The target was an outer membrane protein beta-barrel domain-containing protein from Roseivirga pacifica.

Target sequence: MKKVFLIALCLFALNQAKAQVGLSFLHSEAVSSFGISTNPEKRIWGEGRIDMDVSEFSPEIMGFYNFIRKEDFNLFGGLGYRFKLAEGPVIPAVGFTVKPFEKMRNFAFHAEGAYVSGAVDGDDFLKGAIGFRYFIKKSK

Starting minibinder sequence: DKREELKYYLKLYKRGHKIDIRIATSLTKILIDLIEREGPESKYTKTAFLLTILGIYEVVASYFVIKMLERKLN

Backbone model:
């Protein structure tokens, strides 16, 4: 069940990112994560993340909607789901991306706050992520 | 075992909390420096301010998860 859903999301994300893909490195409350995303400048975009500082495979899937899209700043909302470590739905997420360097338009800082339902032994908790992302465009 | 799993989570969140504090402290120092050098209205200062707010949020979030886990283990 969950494995089939993950495979379907991976195939969909690969389809969306044929020519363009984003990378992220984020720190959350317990762990750092590495992520692969679709184009974060689009109205709707998504990201798959894996926790890096643990032995257990703990993916997180997020879908985002950019409410505000500006040249160097996007404000987004989103939802998602965590698997394994602190497992549960991530609802809601609110955050922003900001491009601080005019000469490096592919680089952005990313920050988000979220709420995870029923994640640890049935309890809810606040979650955040802060870090950076880099968007790789296909040459030509 | 459930109890050993909770102890493992507590260890992870305590480690993460130290990192959260370092990140929030570094962002605060960067924010103060940007205010002095470029003023409060610079876009770099505004960026650092927003990042600092969410950095502090992470510290608060990890603290509450740690306290929740400690209650479950006691």
């Amino acid at each position: 069940m969950k494995k089939v859903f993950l495979i379907a999301l991976c195939l969909f994300a690969l389809n969306q990112a044929k020519a363009q893909v984003g990378l992220s490195f984020l720190h959350s409350e317990a762990v750092s994560s590495f992520g692969i995303s679709t184009n974060p400048e689009k109205r709707i975009w998504g990201e798959g993340r894996i926790d890096m500082d643990v032995s257990e495979f703990s993916p997180e899937i997020m879908g985002f909607y950019n409410f505000i899209r500006k040249e160097d700043f996007n404000l987004f909302g989103g939802l998602g789901y965590r698997f394994k470590l602190a497992e549960g739905p991530v609802i809601p997420a609110v955050g922003f991306t900001v491009k601080p360097f005019e000469k490096m338009r592919n680089f952005a800082f990313h920050a988000e706050g979220a709420y995870v339902s029923g994640a640890v032994d049935g309890d809810d908790f606040l979650k955040g992520a802060i870090g950076f992302r880099y968007f790789i465009k296909k040459s030509k | 075992d459930k109890r050993e799993e909770l102890k493992y989570y507590l260890k992870l969140y305590k480690r993460g909390h130290k990192i959260d504090i370092r990140i929030a402290t570094s962002l605060t120092k960067i924010l103060i420096d940007l205010i002095e050098r470029e003023g409060p209205e610079s876009k770099y200062t505004k960026t650092a301010f927003l990042l600092t707010i969410l950095g502090i949020y992470e510290v608060v979030a990890s603290y509450f998860v740690i306290k929740m886990l400690e209650r479950k283990l006691n």

All structures and binding effects described here were predicted by computation, not measured.

The first mutant, T47V in the binder's second helix, was expected to hurt binding badly. Thr47 had rested against the target's Val98, and with valine no reliable complex emerged. The two side chains are similar in size, so the hydroxyl may have mattered, though the contacts did not show how.

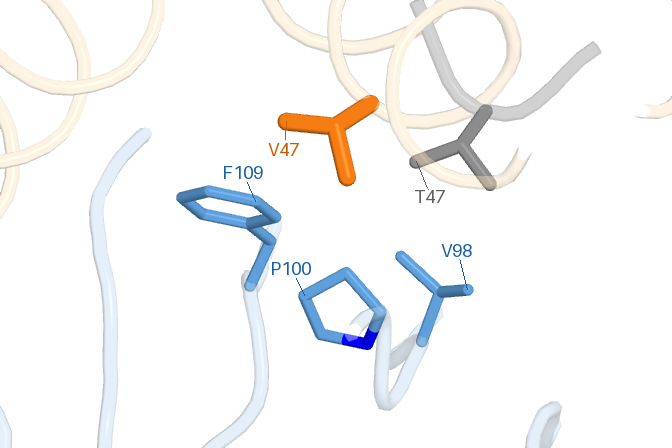
T47V overlaid on the earlier pose, with the old side chain in gray, the new one in orange, and target Val98, Pro100 and Phe109 in blue. Here and below, any dashes link polar atoms that lie close in one sampled model; the text follows the consensus of the predictions, so the two can differ.

Y13K, in the first helix, was also expected to hurt greatly. Tyr13 had covered the target's loop residues Glu29 and Ala30, whereas the mutant could not be placed with confidence. A positive charge near glutamate was apparently no substitute for the ring.

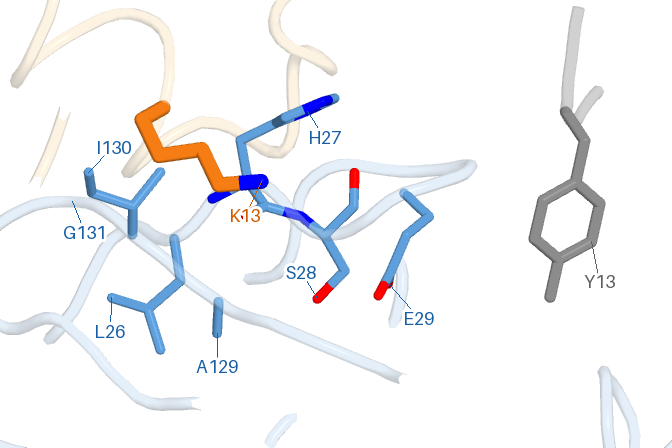
Y13K overlaid on the earlier pose, near target His27, Ser28 and Glu29.

Together, S26T and Y57F were expected to hurt severely. The binder's Ser26 had made no lasting contact, but its Tyr57, in the second helix, had lain across the target's strands and hydrogen-bonded to the backbone of Ala114 and Lys127. Phenylalanine cannot make those bonds, a possible reason why the binding mode became uncertain.

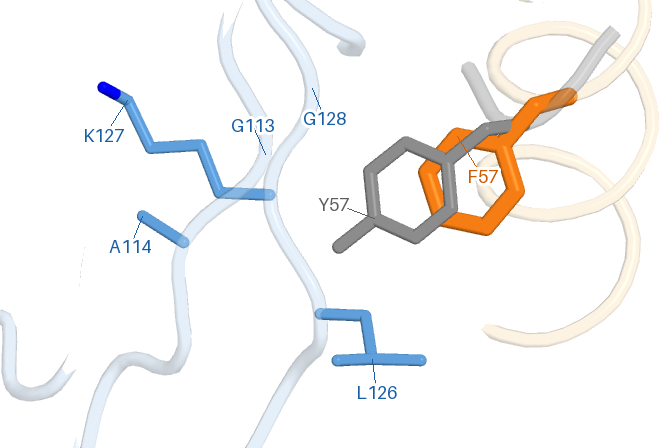
Y57F with target Gly113, Ala114, Leu126, Lys127 and Gly128.

E58Q, in the second helix, was expected to hurt a great deal. Glu58 had bonded to the backbone of the target's Ala129 while sitting near the like-charged Glu29. Removing that repulsion looked reasonable on paper, yet no dependable pose resulted.

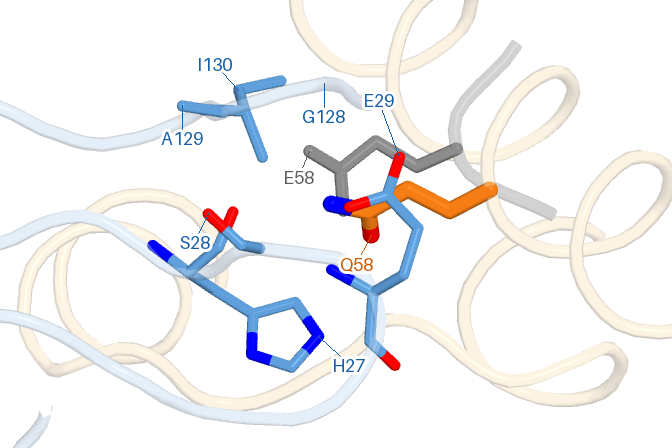
E58Q overlaid on the earlier pose, beside target Ser28, Glu29, Gly128 and Ala129.

Pairing I23K with E58Q was expected to hurt, though less drastically. In the first helix, Lys23 only grazed the target's His27, where isoleucine had packed, and the binder's Asp20 lost its hydrogen bond to that histidine. Gln58 bonded to the target backbone at His27 and Gly128 in place of Ala129. The looser hold on the histidine may have been the cost.

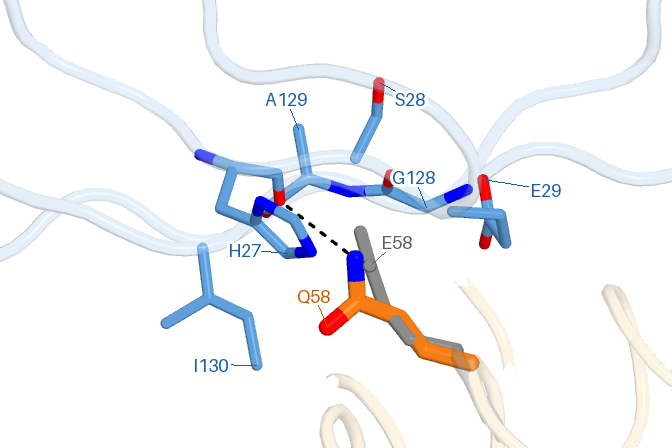
E58Q among target His27, Glu29, Gly128 and Ile130.

On its own, I23K was expected to hurt heavily. A flexible, charged side chain replaced the hydrophobic one against the target's His27, and no convincing complex formed. Both single swaps had thus fared worse than their combination, so their effects did not simply add.

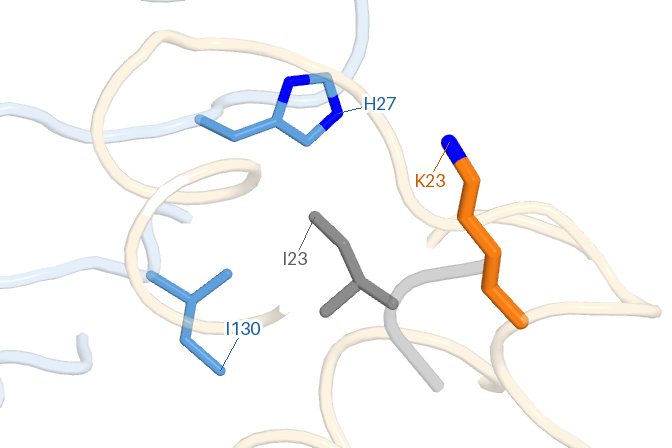
I23K overlaid on the earlier pose, with target His27 and Ile130.

Next came K43R, in the second helix, which was expected to hurt sharply. Lys43 had formed salt bridges with the target's loop residues Asp72 and Glu102. Arginine kept the charge but left the placement in doubt, suggesting that shape mattered too.

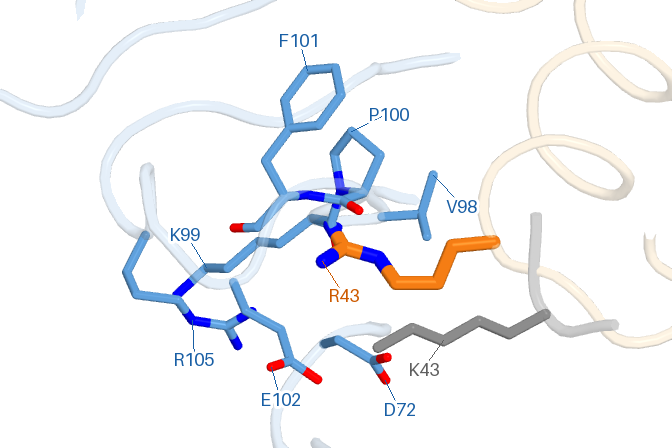
K43R overlaid on the earlier pose, near target Asp72, Pro100, Glu102 and Arg105.

The mutant carrying D20Y and Y57S was expected to hurt binding greatly. It removed the aspartate that bonded to the target's His27 and the ring that covered its Gly113 and Gly128. No trustworthy pose remained, and the blame could not be divided.

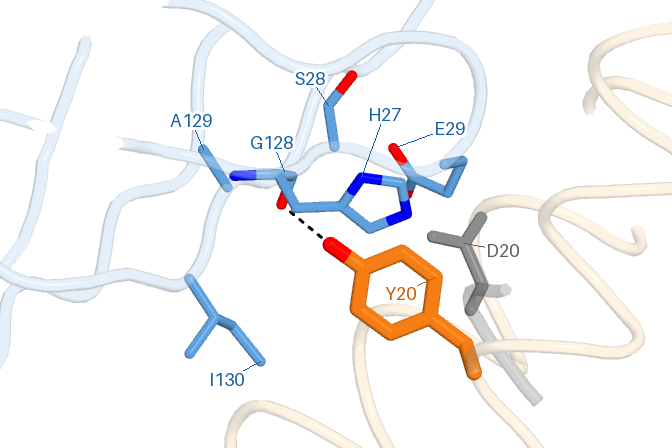
D20Y with target His27, Ser28 and Glu29.

G16V with M68W was likewise expected to hurt badly. Gly16, in the first helix, had brushed the target's His27, Glu29 and Ala30, while Met68, in the second, had leaned on its Val120 and Asp123. Added bulk at either site might explain why the mutant found no clear fit.

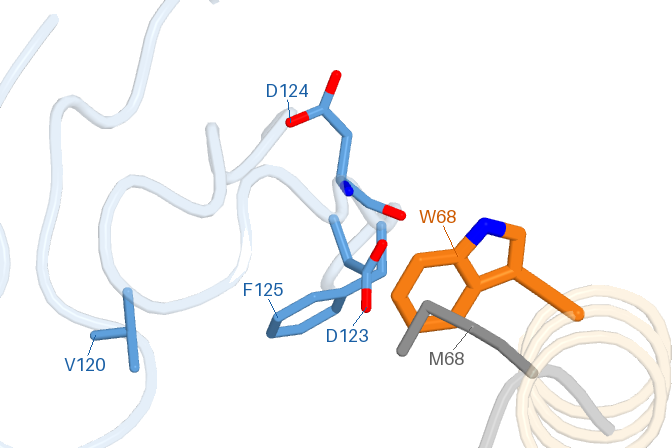
M68W beside target Val120, Asp123 and Phe125.

Y44F with E58Q, both in the second helix, was expected to help, and this mutant replaced the starting design as the running best. Phe44 kept tyrosine's contact with the target's Pro100 and added Phe101, a hydrophobic patch that plausibly suited a ring without a hydroxyl. The binder's Lys43 and Thr47 also settled against Pro100.

Gln58 again bonded to the target backbone at His27 and Gly128. Unlike a carboxylate, its amide can donate hydrogen bonds, and it brought no charge against the target's Glu29. Still, E58Q alone had fared poorly and Y44F was never tried alone, so the credit belonged to the pair.

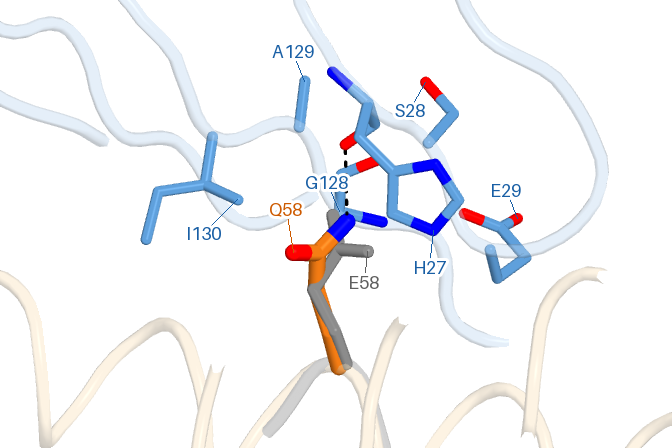
E58Q with target His27, Gly128, Ala129 and Ile130.

On that new background, R15Y and K72F were expected to hurt severely. Arg15, in the first helix, had bonded to the backbone of the target's Asp53, and Lys72, near the binder's end, had formed salt bridges with Asp121 and Asp123. Aromatic rings probably suited these acidic loops poorly, and the complex could not be modelled reliably.

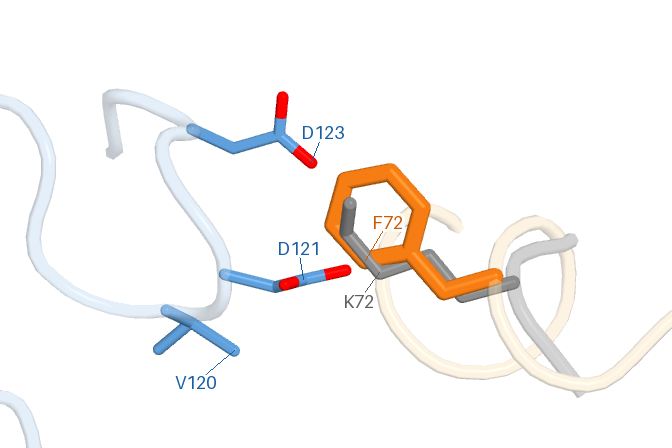
K72F overlaid on the earlier pose, near target Val120, Asp121 and Asp123.

The single swap M68F was expected to hurt a great deal. Met68 had fitted against the target's Val120 and Asp123, but phenylalanine gave no settled arrangement. As the tryptophan mutant had hinted, this loop may prefer a slim, flexible partner.

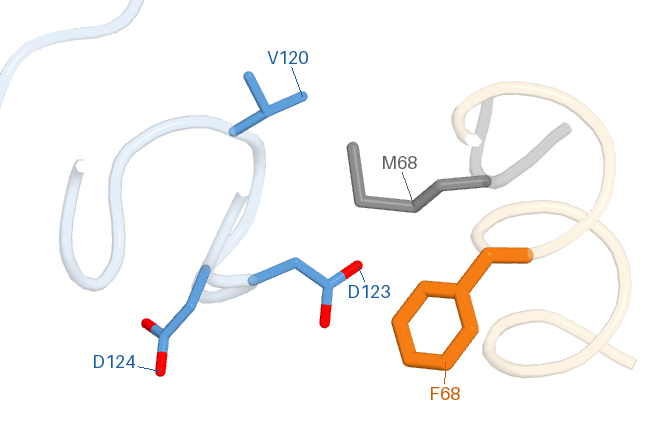
M68F overlaid on the earlier pose, with target Val120, Asp123 and Asp124.

L54V, midway along the second helix, was expected to help, and it joined Y44F and E58Q in the running best. Like leucine, Val54 touched the target's Phe96 and Ala111, but it traded Glu112 for the hydrophobic Ile130. The shorter side chain may have let the helix sit more comfortably on the strands.

Elsewhere, the binder's Gln58 gained a hydrogen bond to Glu29, its Leu6 reached Asp121, and its Tyr9 shifted from Val120 to Ala86. Some packing against the target's Leu85 and Asp123 was lost.

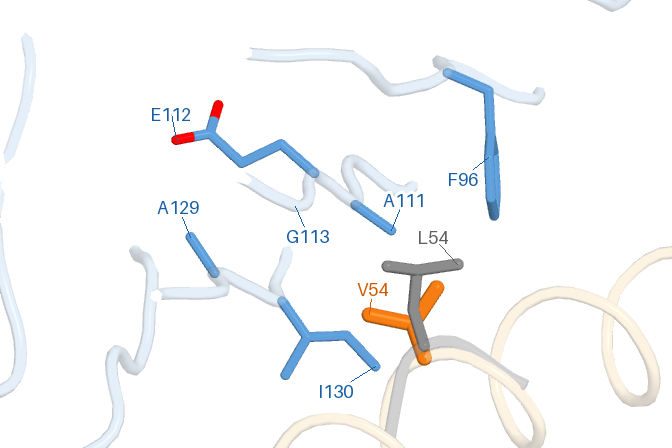
L54V among target Phe96, Ala111, Glu112 and Ile130.

Y57F by itself was expected to hurt heavily. Deleting only the hydroxyl that bonded to the backbone of the target's Ala114 and Lys127 left the binder without a reliable placement. This was the cleanest sign that those bonds helped anchor the helix.

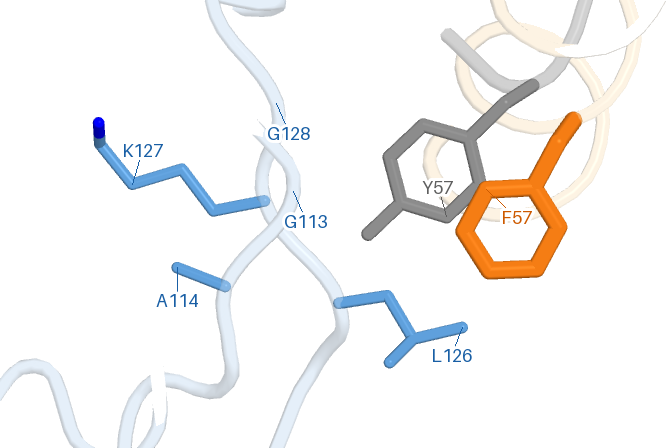
Y57F overlaid on the earlier pose, beside target Ala114, Leu126 and Lys127.

D20V with I23K was expected to make little difference, so the running best stayed. Val20 gave up the hydrogen bond to the target's His27, while Lys23 formed one in place of isoleucine's packing on His27 and Ile130. Farther off, the binder's Lys72 gained a backbone bond to Asp121 and its Arg15 lost one to Asp53. The exchanges may have roughly cancelled.

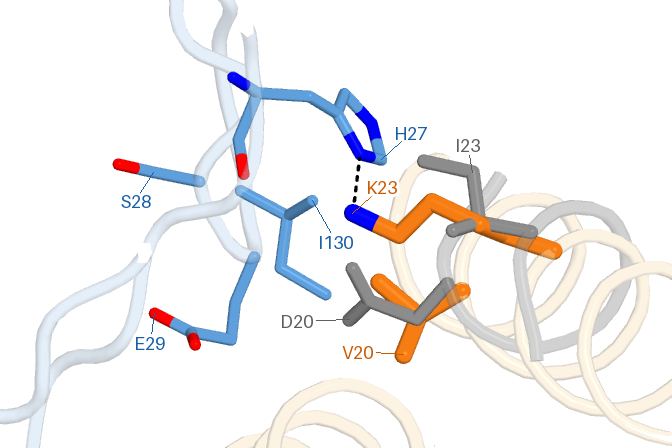
I23K and D20V with target His27, Ser28, Glu29 and Ile130.

Combining D20V with Y57F was expected to hurt, and neither swap was kept. Val20 merely skimmed the target's His27. Phe57 still lay on the target's Leu126 and Gly128, but without tyrosine's backbone bonds or its packing on Gly113 and Lys127. The contacts did not explain why this was milder than Y57F alone.

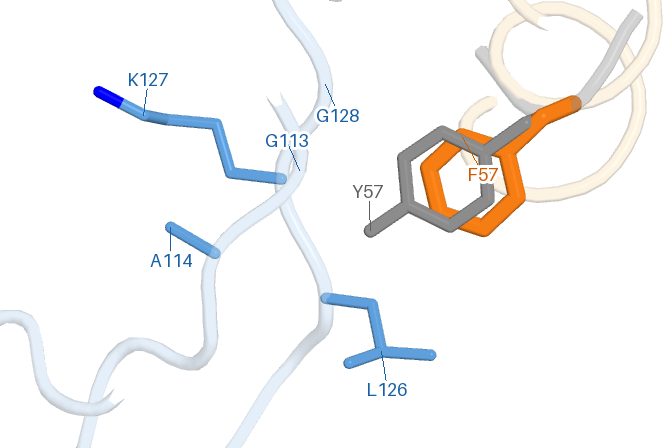
Y57F near target Gly113, Ala114, Leu126, Lys127 and Gly128.

The best design overall therefore carried Y44F, L54V and E58Q. It had a confidently modelled interface and was predicted to be far better than the start.

Final sequence: DKREELKYYLKLYKRGHKIDIRIATSLTKILIDLIEREGPESKFTKTAFLLTIVGIYQVVASYFVIKMLERKLN

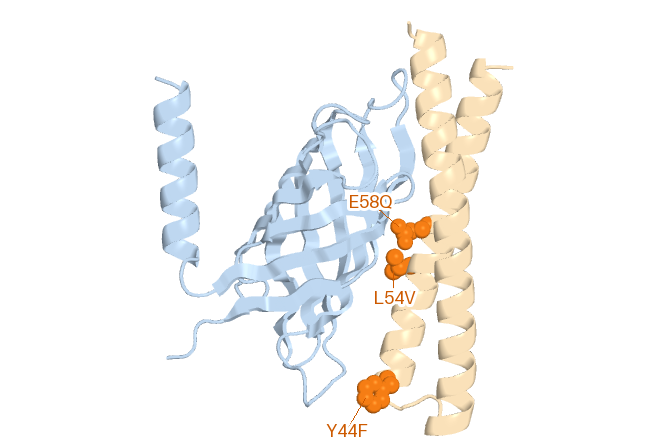
The whole final complex, with the target in pale blue, the binder in pale orange and the side chains changed from the start as orange spheres.

In sum, the predictions favored a hydrophobic face on the binder's second helix: Phe44 against the target's Pro100 and Phe101, and Leu50, Leu51 and a compact Val54 around its Phe96. Beside that face they favored side chains that could bond to the target's backbone, namely Tyr57 with its hydroxyl and Gln58, which helped only alongside Phe44. The binder's Arg15, Lys43 and Lys72 supplied positive charge for the acidic loops, and the target's His27 seemed to want a hydrogen-bonding partner, whether Asp20 or, in the company of Val20, Lys23.

The changes to avoid in the binder, by the same predictions, were removing the hydroxyl at 47 or 57, putting lysine at 13, placing a ring at 68, and making 15 and 72 aromatic together. Even a swap as mild as K43R was expected to hurt badly, and a swap's effect alone was an unreliable guide to its effect in combination.